# A minibinder against the ATP-binding protein of a bacterial sn-glycerol-3-phosphate ABC transporter

A methionine marks this site, projecting its flexible, nonpolar side chain from a target helix beside a β-strand. The binder is a 72-residue miniprotein. Every structure and binding effect described here is computed, not measured.

Target: MTTVTLTNLEKRYPNGYQAISTLNLSIEQGEMVVLVGPSGCGKSTLLRMIAGLETITDGDLLIDNRRVNEHEPSERDIAMVFQNYALYPHMSVYDNMAYGLRNRKVPKAEIIARVDRAAHMLEISHLLDRKPKELSGGQRQRVAMGRAIVRDPKVFLFDEPLSNLDAKLRVQMRLEIKKLQQKLATTSVYVTHDQVEAMTLADKLVVITKVI

Starting binder: MRKLRIIISVMEEMSEEELEELFEYWLELVREFLRENGIDDPDEFPYGVQIYLNGKLVNSFYSSGSEEDFLN

Here is the predicted structure of the unmutated complex.
Amino acid sequence: MTTVTLTNLEKRYPNGYQAISTLNLSIEQGEMVVLVGPSGCGKSTLLRMIAGLETITDGDLLIDNRRVNEHEPSERDIAMVFQNYALYPHMSVYDNMAYGLRNRKVPKAEIIARVDRAAHMLEISHLLDRKPKELSGGQRQRVAMGRAIVRDPKVFLFDEPLSNLDAKLRVQMRLEIKKLQQKLATTSVYVTHDQVEAMTLADKLVVITKVI
Amino acid sequence: MRKLRIIISVMEEMSEEELEELFEYWLELVREFLRENGIDDPDEFPYGVQIYLNGKLVNSFYSSGSEEDFLN
């Protein structure tokens, strides 16, 4: 349903540093595109540009065939999943997932329905009353994804979501993320520095190289 | 996994020799990944590797008979 198209996309900072140089990329509806490259190569900058959290110097960003270069983040219908900023430690799983919807004054009955559907899909319905410190690393990752899923976005953005997990759990969670994305069929962009992770997850893998 | 598409986007100046090394590195990495995932002959699996320098295609490889799978 949603496409993302980057046409000759560029990002240059005021000091002259060019973080993104003439990037062309087409992301088809329901496709998982994985960006891989070393730290500082521009992959996180690219995610922030898609989200509207970083300006675009030149070129075009189309979401659903509409140019969104100057649109605010709230106008783009995108959800980001960050491993490091995923959960409020003092809130329950339910409250973590409901937080953004409450702030937008979504009716309580609708919040309950959205959280229940996301929790069922993520197989965490039994954890809704728990707090993040009571969860495994994998369970916390599922809750972080739940926060994005309840918003029902056009595009998911994953910023190194598995980087803090041990190797064994990382392998397991890759498969779960892949299954979830296939089930949701939501157009997705995933950033990682791990080449095996990238090849495992991707429908299309984009290797970005940039010397810092 | 029905096919594997790799796009290498080089956004800095890079010598022709470095581009060839990077391209060959990813080509071998893809082939090794396919073998580790139970594909005895990677050339019978549809995969493609393309490398761009600042938006311009510099090189490409497609497994035997698979190029059409990557042209839309």
């Amino acid at each position: 349903m949603t496409t993302v198209t980057l046409t000759n996309l560029e990002k240059r900072y005021p000091n002259g540093y060019q973080a993104i140089s003439t990037l062309n990329l087409s992301i088809e509806q329901g496709e998982m595109v994985v960006l891989v490259g070393p730290s500082g190569c521009g992959k996180s900058t690219l995610l922030r540009m898609i989200a509207g959290l970083e300006t675009i110097t030149d070129g075009d960003l189309l979401i659903d065939n509409r140019r969104v270069n100057e649109h605010e983040p709230s106008e783009r219908d995108i959800a980001m999943v960050f491993q490091n900023y995923a959960l409020y430690p003092h809130m329950s799983v339910y409250d973590n997932m409901a937080y953004g919807l409450r702030n937008r004054k979504v009716p309580k009955a609708e919040i309950i329905a959205r959280v229940d559907r996301a929790a069922h899909m993520l197989e965490i319905s039994h954890l809704l009353d728990r707090k993040p410190k009571e969860l495994s690393g994998g369970q916390r990752q599922r809750v972080a994804m739940g926060r994005a899923i309840v918003r029902d976005p056009k595009v998911f953005l994953f910023d190194e979501p598995l980087s803090n997990l041990d190797a064994k759990l990382r392998v397991q969670m890759r498969l779960e993320i892949k299954k979830l994305q296939q089930k949701l069929a939501t157009t997705s962009v995933y950033v990682t520095h791990d080449q095996v992770e990238a090849m495992t997850l991707a429908d299309k893998l984009v290797v970005i190289t940039k010397v810092i | 996994m029905r096919k594997l598409r790799i796009i290498i986007s080089v956004m800095e100046e890079m010598s022709e020799e470095e581009l060839e090394e990077l391209f060959e590195y990813w080509l071998e990495l893809v082939r090794e990944f396919l073998r580790e995932n139970g594909i005895d002959d990677p050339d019978e699996f549809p995969y493609g590797v393309q490398i761009y320098l600042n938006g311009k295609l510099v090189n490409s490889f497609y497994s035997s008979g698979s190029e059409e799978d990557f042209l839309n």

The binder's first strand pairs with the target backbone at L205, V207 and T209, and its first helix lies against target Q195, M199 and T200. Each step alters the template, meaning the best design so far, and is compared with it.

## 1. I6V and M14R

Together, I6V and M14R are predicted to be tolerated, and the template stays. The smaller valine still meets target L205 from the strand. In the loop, R14 gains contact with target V211, while binder M11 loses a backbone hydrogen bond to target K210.

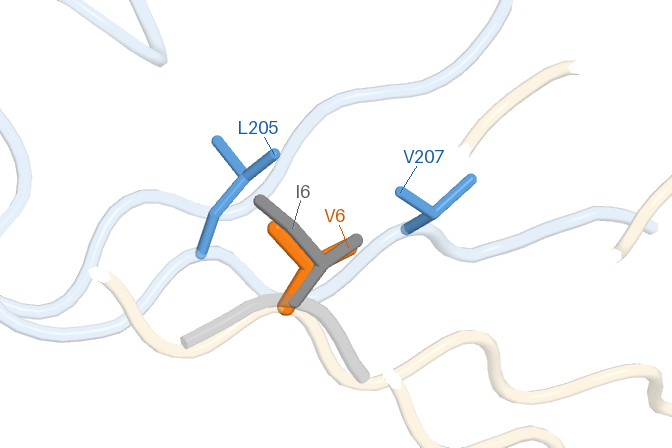
I6V near target L205 and V207, with the old side chain gray, the new one orange and target residues blue. Here and below, any dashes link polar atoms that lie close in one sampled model; the text follows the consensus of the predictions, so the two can differ.

## 2. W26M

W26M is predicted to be severely damaging. The helix tryptophan covers target V36, Q195, L205 and V207, whereas the methionine variant cannot be placed reliably. A slender chain probably cannot replace a broad ring on this mostly nonpolar surface.

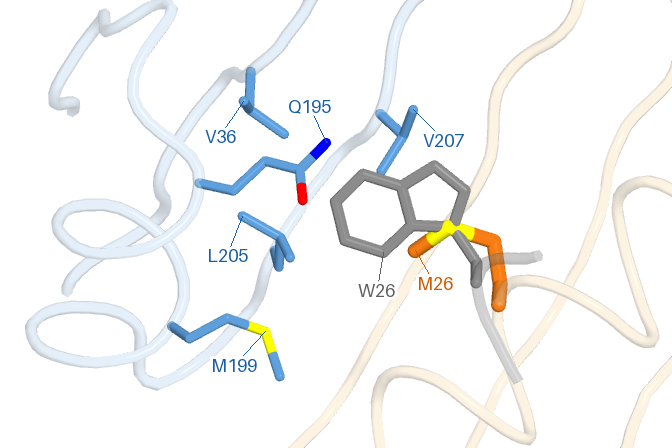
W26M with target V36, Q195, M199, L205 and V207.

## 3. V10E and F33Y

With V10E and F33Y, the design is predicted to bind far more weakly and has no dependable placement. In the template, strand residue V10 grazes target T209 and helix residue F33 rests on target M199 and T200. The new charge, the added hydroxyl or both could be responsible.

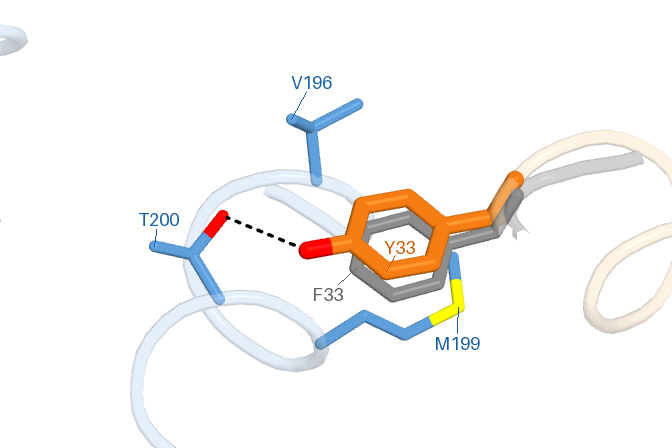
F33Y beside target V196, M199 and T200.

## 4. S9N and W26L

The pair S9N and W26L is predicted to be very damaging. The template's S9 backbone bonds to target V207 and T209, but the variant's contacts are uncertain. Removing the tryptophan ring may be enough, as step 2 suggests, leaving asparagine's effect unknown.

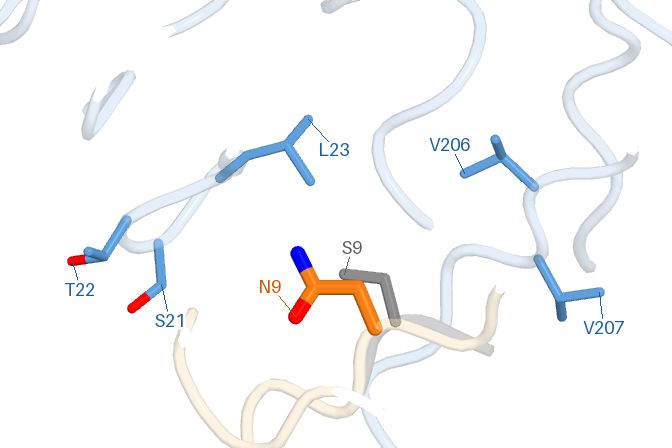
S9N with target S21, T22, L23, V206 and V207.

## 5. R5A and I8Q

Much weaker binding is predicted for the strand changes R5A and I8Q. The binder shifts: position 5 loses its hold on target K204 and L205, Q8 only skims target V207, and binder M11 loses its backbone bonds. Glutamine may suit the nonpolar valine poorly, but neither change is tested alone.

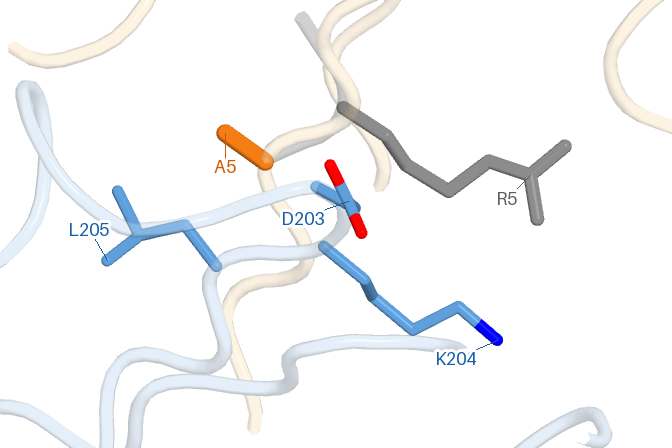
R5A near target D203, K204 and L205.

## 6. M11P

M11P is predicted to be tolerated but is not adopted. The loop methionine touches target I20 and S21 and makes backbone bonds to T209 and K210. Proline, which has no backbone NH, simply rests against target S21 and T209. Binder E12 also loses its contacts, suggesting some latitude in this loop.

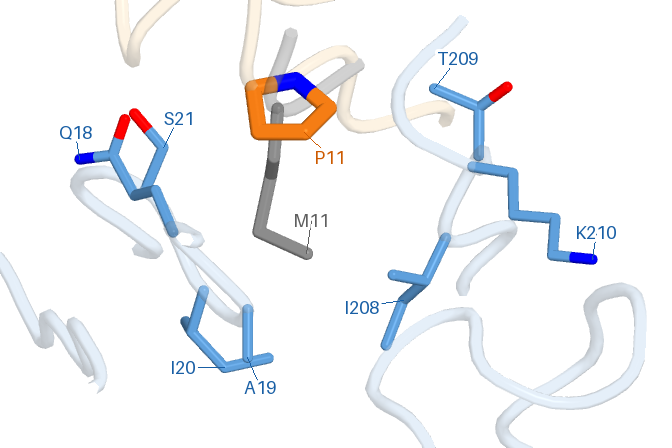
M11P with target I20, S21, T209 and K210.

## 7. F33H and G55F

Combining F33H and G55F is predicted to be strongly damaging. H33 hydrogen-bonds to the target M199 backbone but leaves T200, while loop residue F55 gains target S21. Binder M11 and W26 also lose contacts. A more polar ring at 33 or added bulk at 55 may disturb the fit.

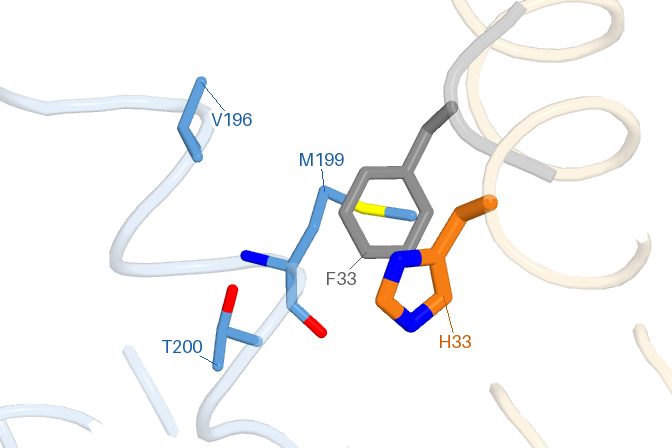
F33H beside target V196, M199 and T200.

## 8. V10K and Y25S

The V10K and Y25S variant is predicted to bind much more weakly, with no trustworthy docked position. Helix residue Y25 touches and hydrogen-bonds to target Q195, probably beyond serine's reach. Charge at position 10 is also a suspect, as in step 3.

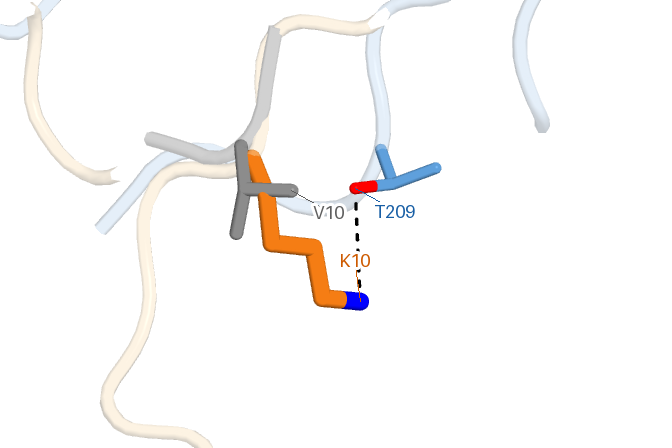
V10K next to target T209.

## 9. S9A and V30L

S9A with V30L is predicted to be advantageous, and both enter the template. A9 keeps the backbone bonds to target V207 and T209, and helix position 30 still only brushes target M199. Elsewhere, binder R5 gains a backbone bond to target D203, and binder M11 reaches target L23. The strand may sit better, though neither change can take sole credit.

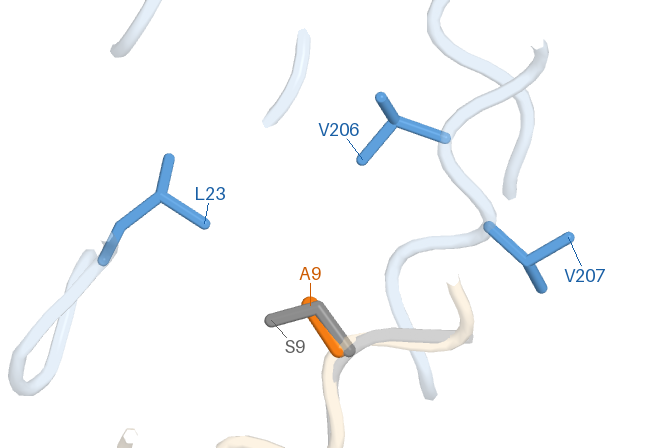
S9A with target L23, V206 and V207.

## 10. A9G

A9G is predicted to be damaging, so alanine stays. Strand pairing survives, but binder M11 loses target L23 and binder N54 loses its hydrogen bond to target S21. Glycine's flexibility plausibly loosens this region.

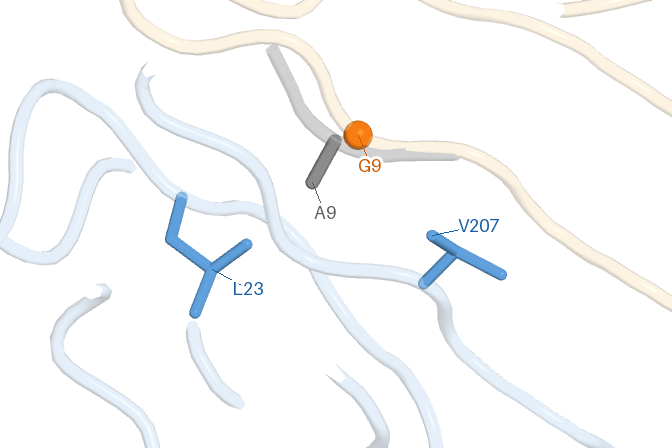
A9G near target L23 and V207.

## 11. I8W and M11W

Far weaker binding is predicted with I8W and M11W. W8 still meets target V207, and W11 adds target S21 and I208 to methionine's I20 and L23. These contacts do not explain the loss.

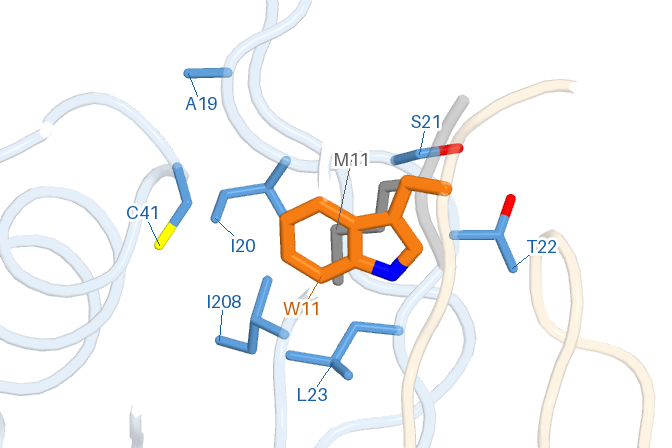
M11W with target I20, S21, L23 and I208.

## 12. R5Q and N72Q

Carrying R5Q and N72Q, the design is predicted to bind more tightly and becomes the template. Q5 preserves the backbone bonds and the contact with target K204 while removing a positive charge beside that lysine. Relief of repulsion is a likely reason, but terminal Q72 now lightly touches target S26, E28 and K204 and may contribute.

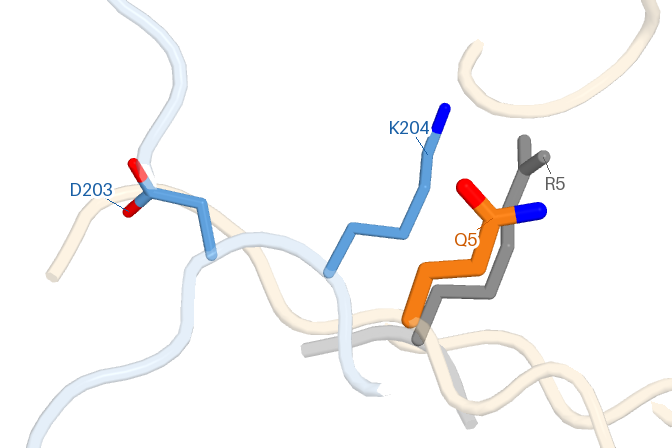
R5Q beside target D203 and K204.

## 13. L4Y

L4Y is predicted to be advantageous and is carried forward. Leucine at this strand position hardly reaches the target. Tyrosine lies against target M199 and A202 and hydrogen-bonds to the M199 backbone, so its ring and hydroxyl appear to suit a spot with both nonpolar and polar groups.

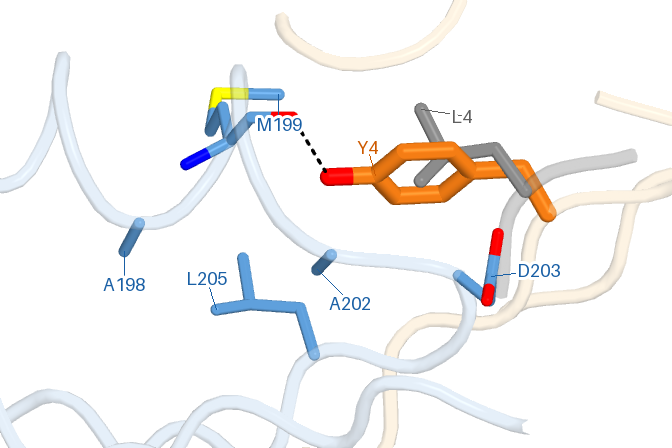
L4Y with target A198, M199, A202, D203 and L205.

## 14. M11L and F33D

Together, M11L and F33D are predicted to be highly damaging. L11 trades target L23 for I208 and loses the backbone bond to T209. D33 gives up target T200, and binder Y4 and L29 no longer press against target M199. A carboxylate probably suits that methionine poorly, although leucine may share the blame.

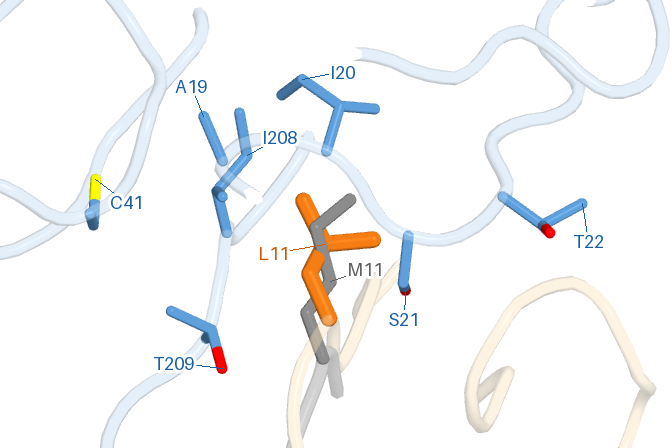
M11L near target I20, S21, I208 and T209.

## 15. M11Q and L29K

M11Q plus L29K is predicted to be tolerated, leaving the template unchanged. Q11 moves from target I20 and L23 to S21 and K210, keeping the T209 backbone bond. On the helix, K29 loses target Q195 but retains M199, perhaps through lysine's long hydrocarbon stem.

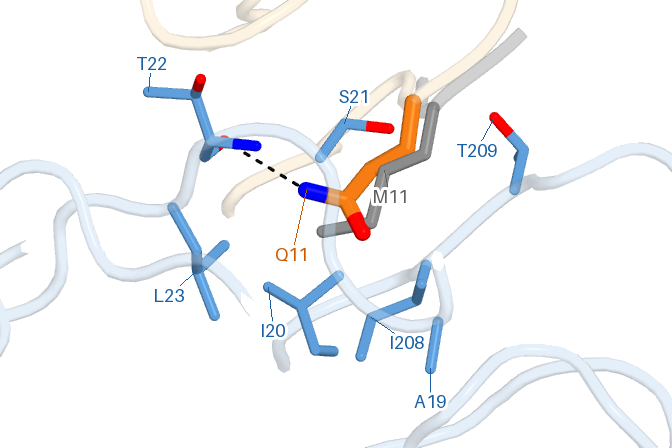
M11Q with target I20, S21, L23 and T209.

## 16. L29F

The L29F variant is predicted to bind more weakly. F29 keeps target M199 and loses Q195, but so does the tolerated lysine. The difference may be that a rigid ring displaces neighboring binder F33, which loses target T200.

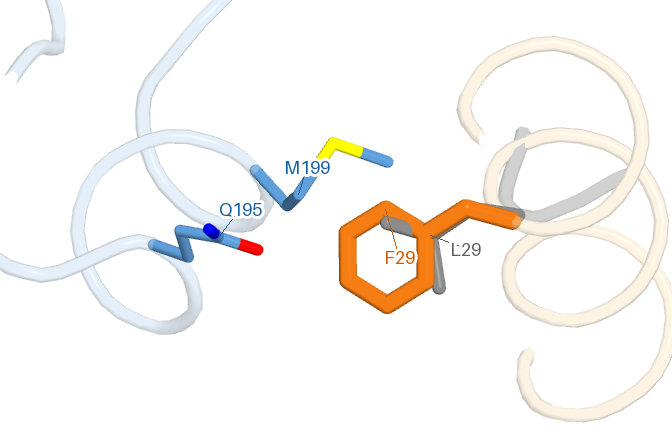
L29F beside target Q195 and M199.

## 17. M11L and E12I

The loop changes M11L and E12I are predicted to be severely damaging, and no reliable complex emerges. In the template, E12 contacts target K210 and V211 and hydrogen-bonds to the V211 backbone. Losing an acid near that lysine may matter, but M11L is also present in step 14's large predicted loss.

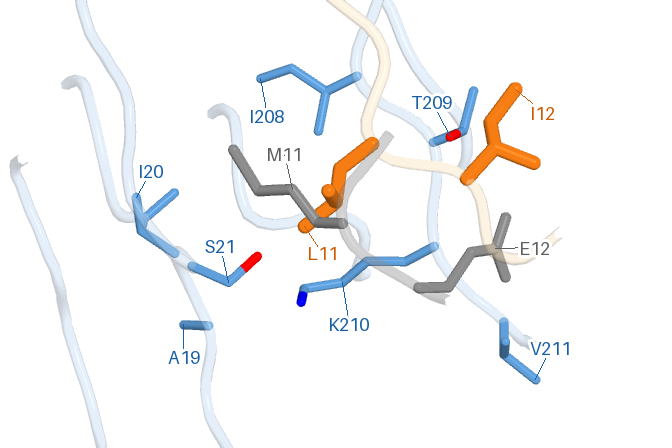
M11L and E12I laid onto the template's pose, with target I20, T209, K210 and V211.

## 18. L29Q

L29Q is predicted to be tolerated, and the template keeps leucine. Glutamine exchanges close contact with target Q195 and M199 for a hydrogen bond to Q195, apparently an even trade.

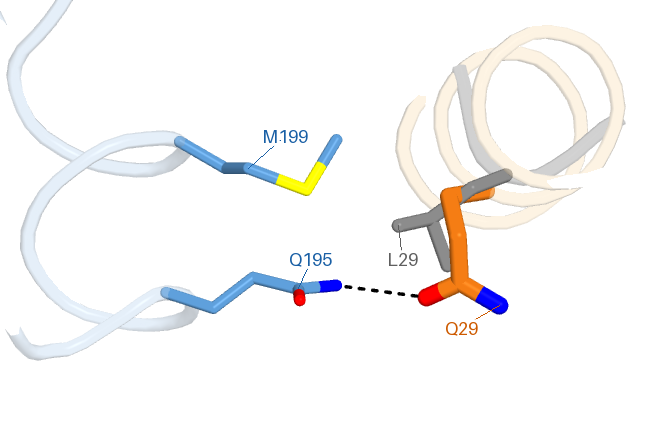
L29Q near target Q195 and M199.

## The resulting design

The best design is the template from step 13, carrying L4Y, R5Q, S9A, V30L and N72Q. It is predicted to bind far more tightly than the start, and its interface is modelled with confidence.

Final binder: MRKYQIIIAVMEEMSEEELEELFEYWLELLREFLRENGIDDPDEFPYGVQIYLNGKLVNSFYSSGSEEDFLQ

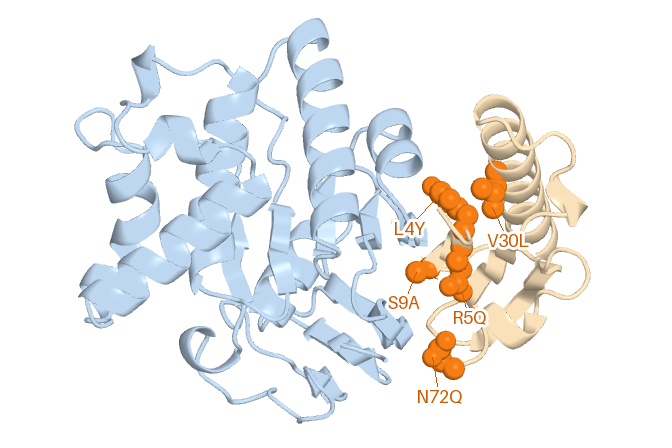
The final complex, with the target pale blue, the binder pale orange and side chains that differ from the start as orange spheres.

## What this target wants

The predictions favor a binder strand whose positions 5, 7 and 9 pair with the target backbone from D203 to T209. Modest nonpolar side chains at 6 and 8 meet target L205 and V207. Neutral glutamine at 5, beside target K204, and alanine at 9 are favored, although each gain comes with a second change.

Aromatic binder residues cover the adjoining surface: Y4 at target M199 and A202, W26 over target Q195, L205 and V207, and F33 at target M199 and T200. Single changes support Y4 and W26, while the case for F33 rests on paired ones. Binder position 29 accepts leucine, glutamine or lysine, and position 11 accepts methionine, proline or glutamine.

The predictions argue against shrinking binder W26, placing glycine at 9 or placing phenylalanine at 29. Less certainly, because these occur only in pairs, they disfavor charge at 10, more polar residues at 33, glutamine or tryptophan at 8, leucine or tryptophan at 11, and giving up E12 or Y25.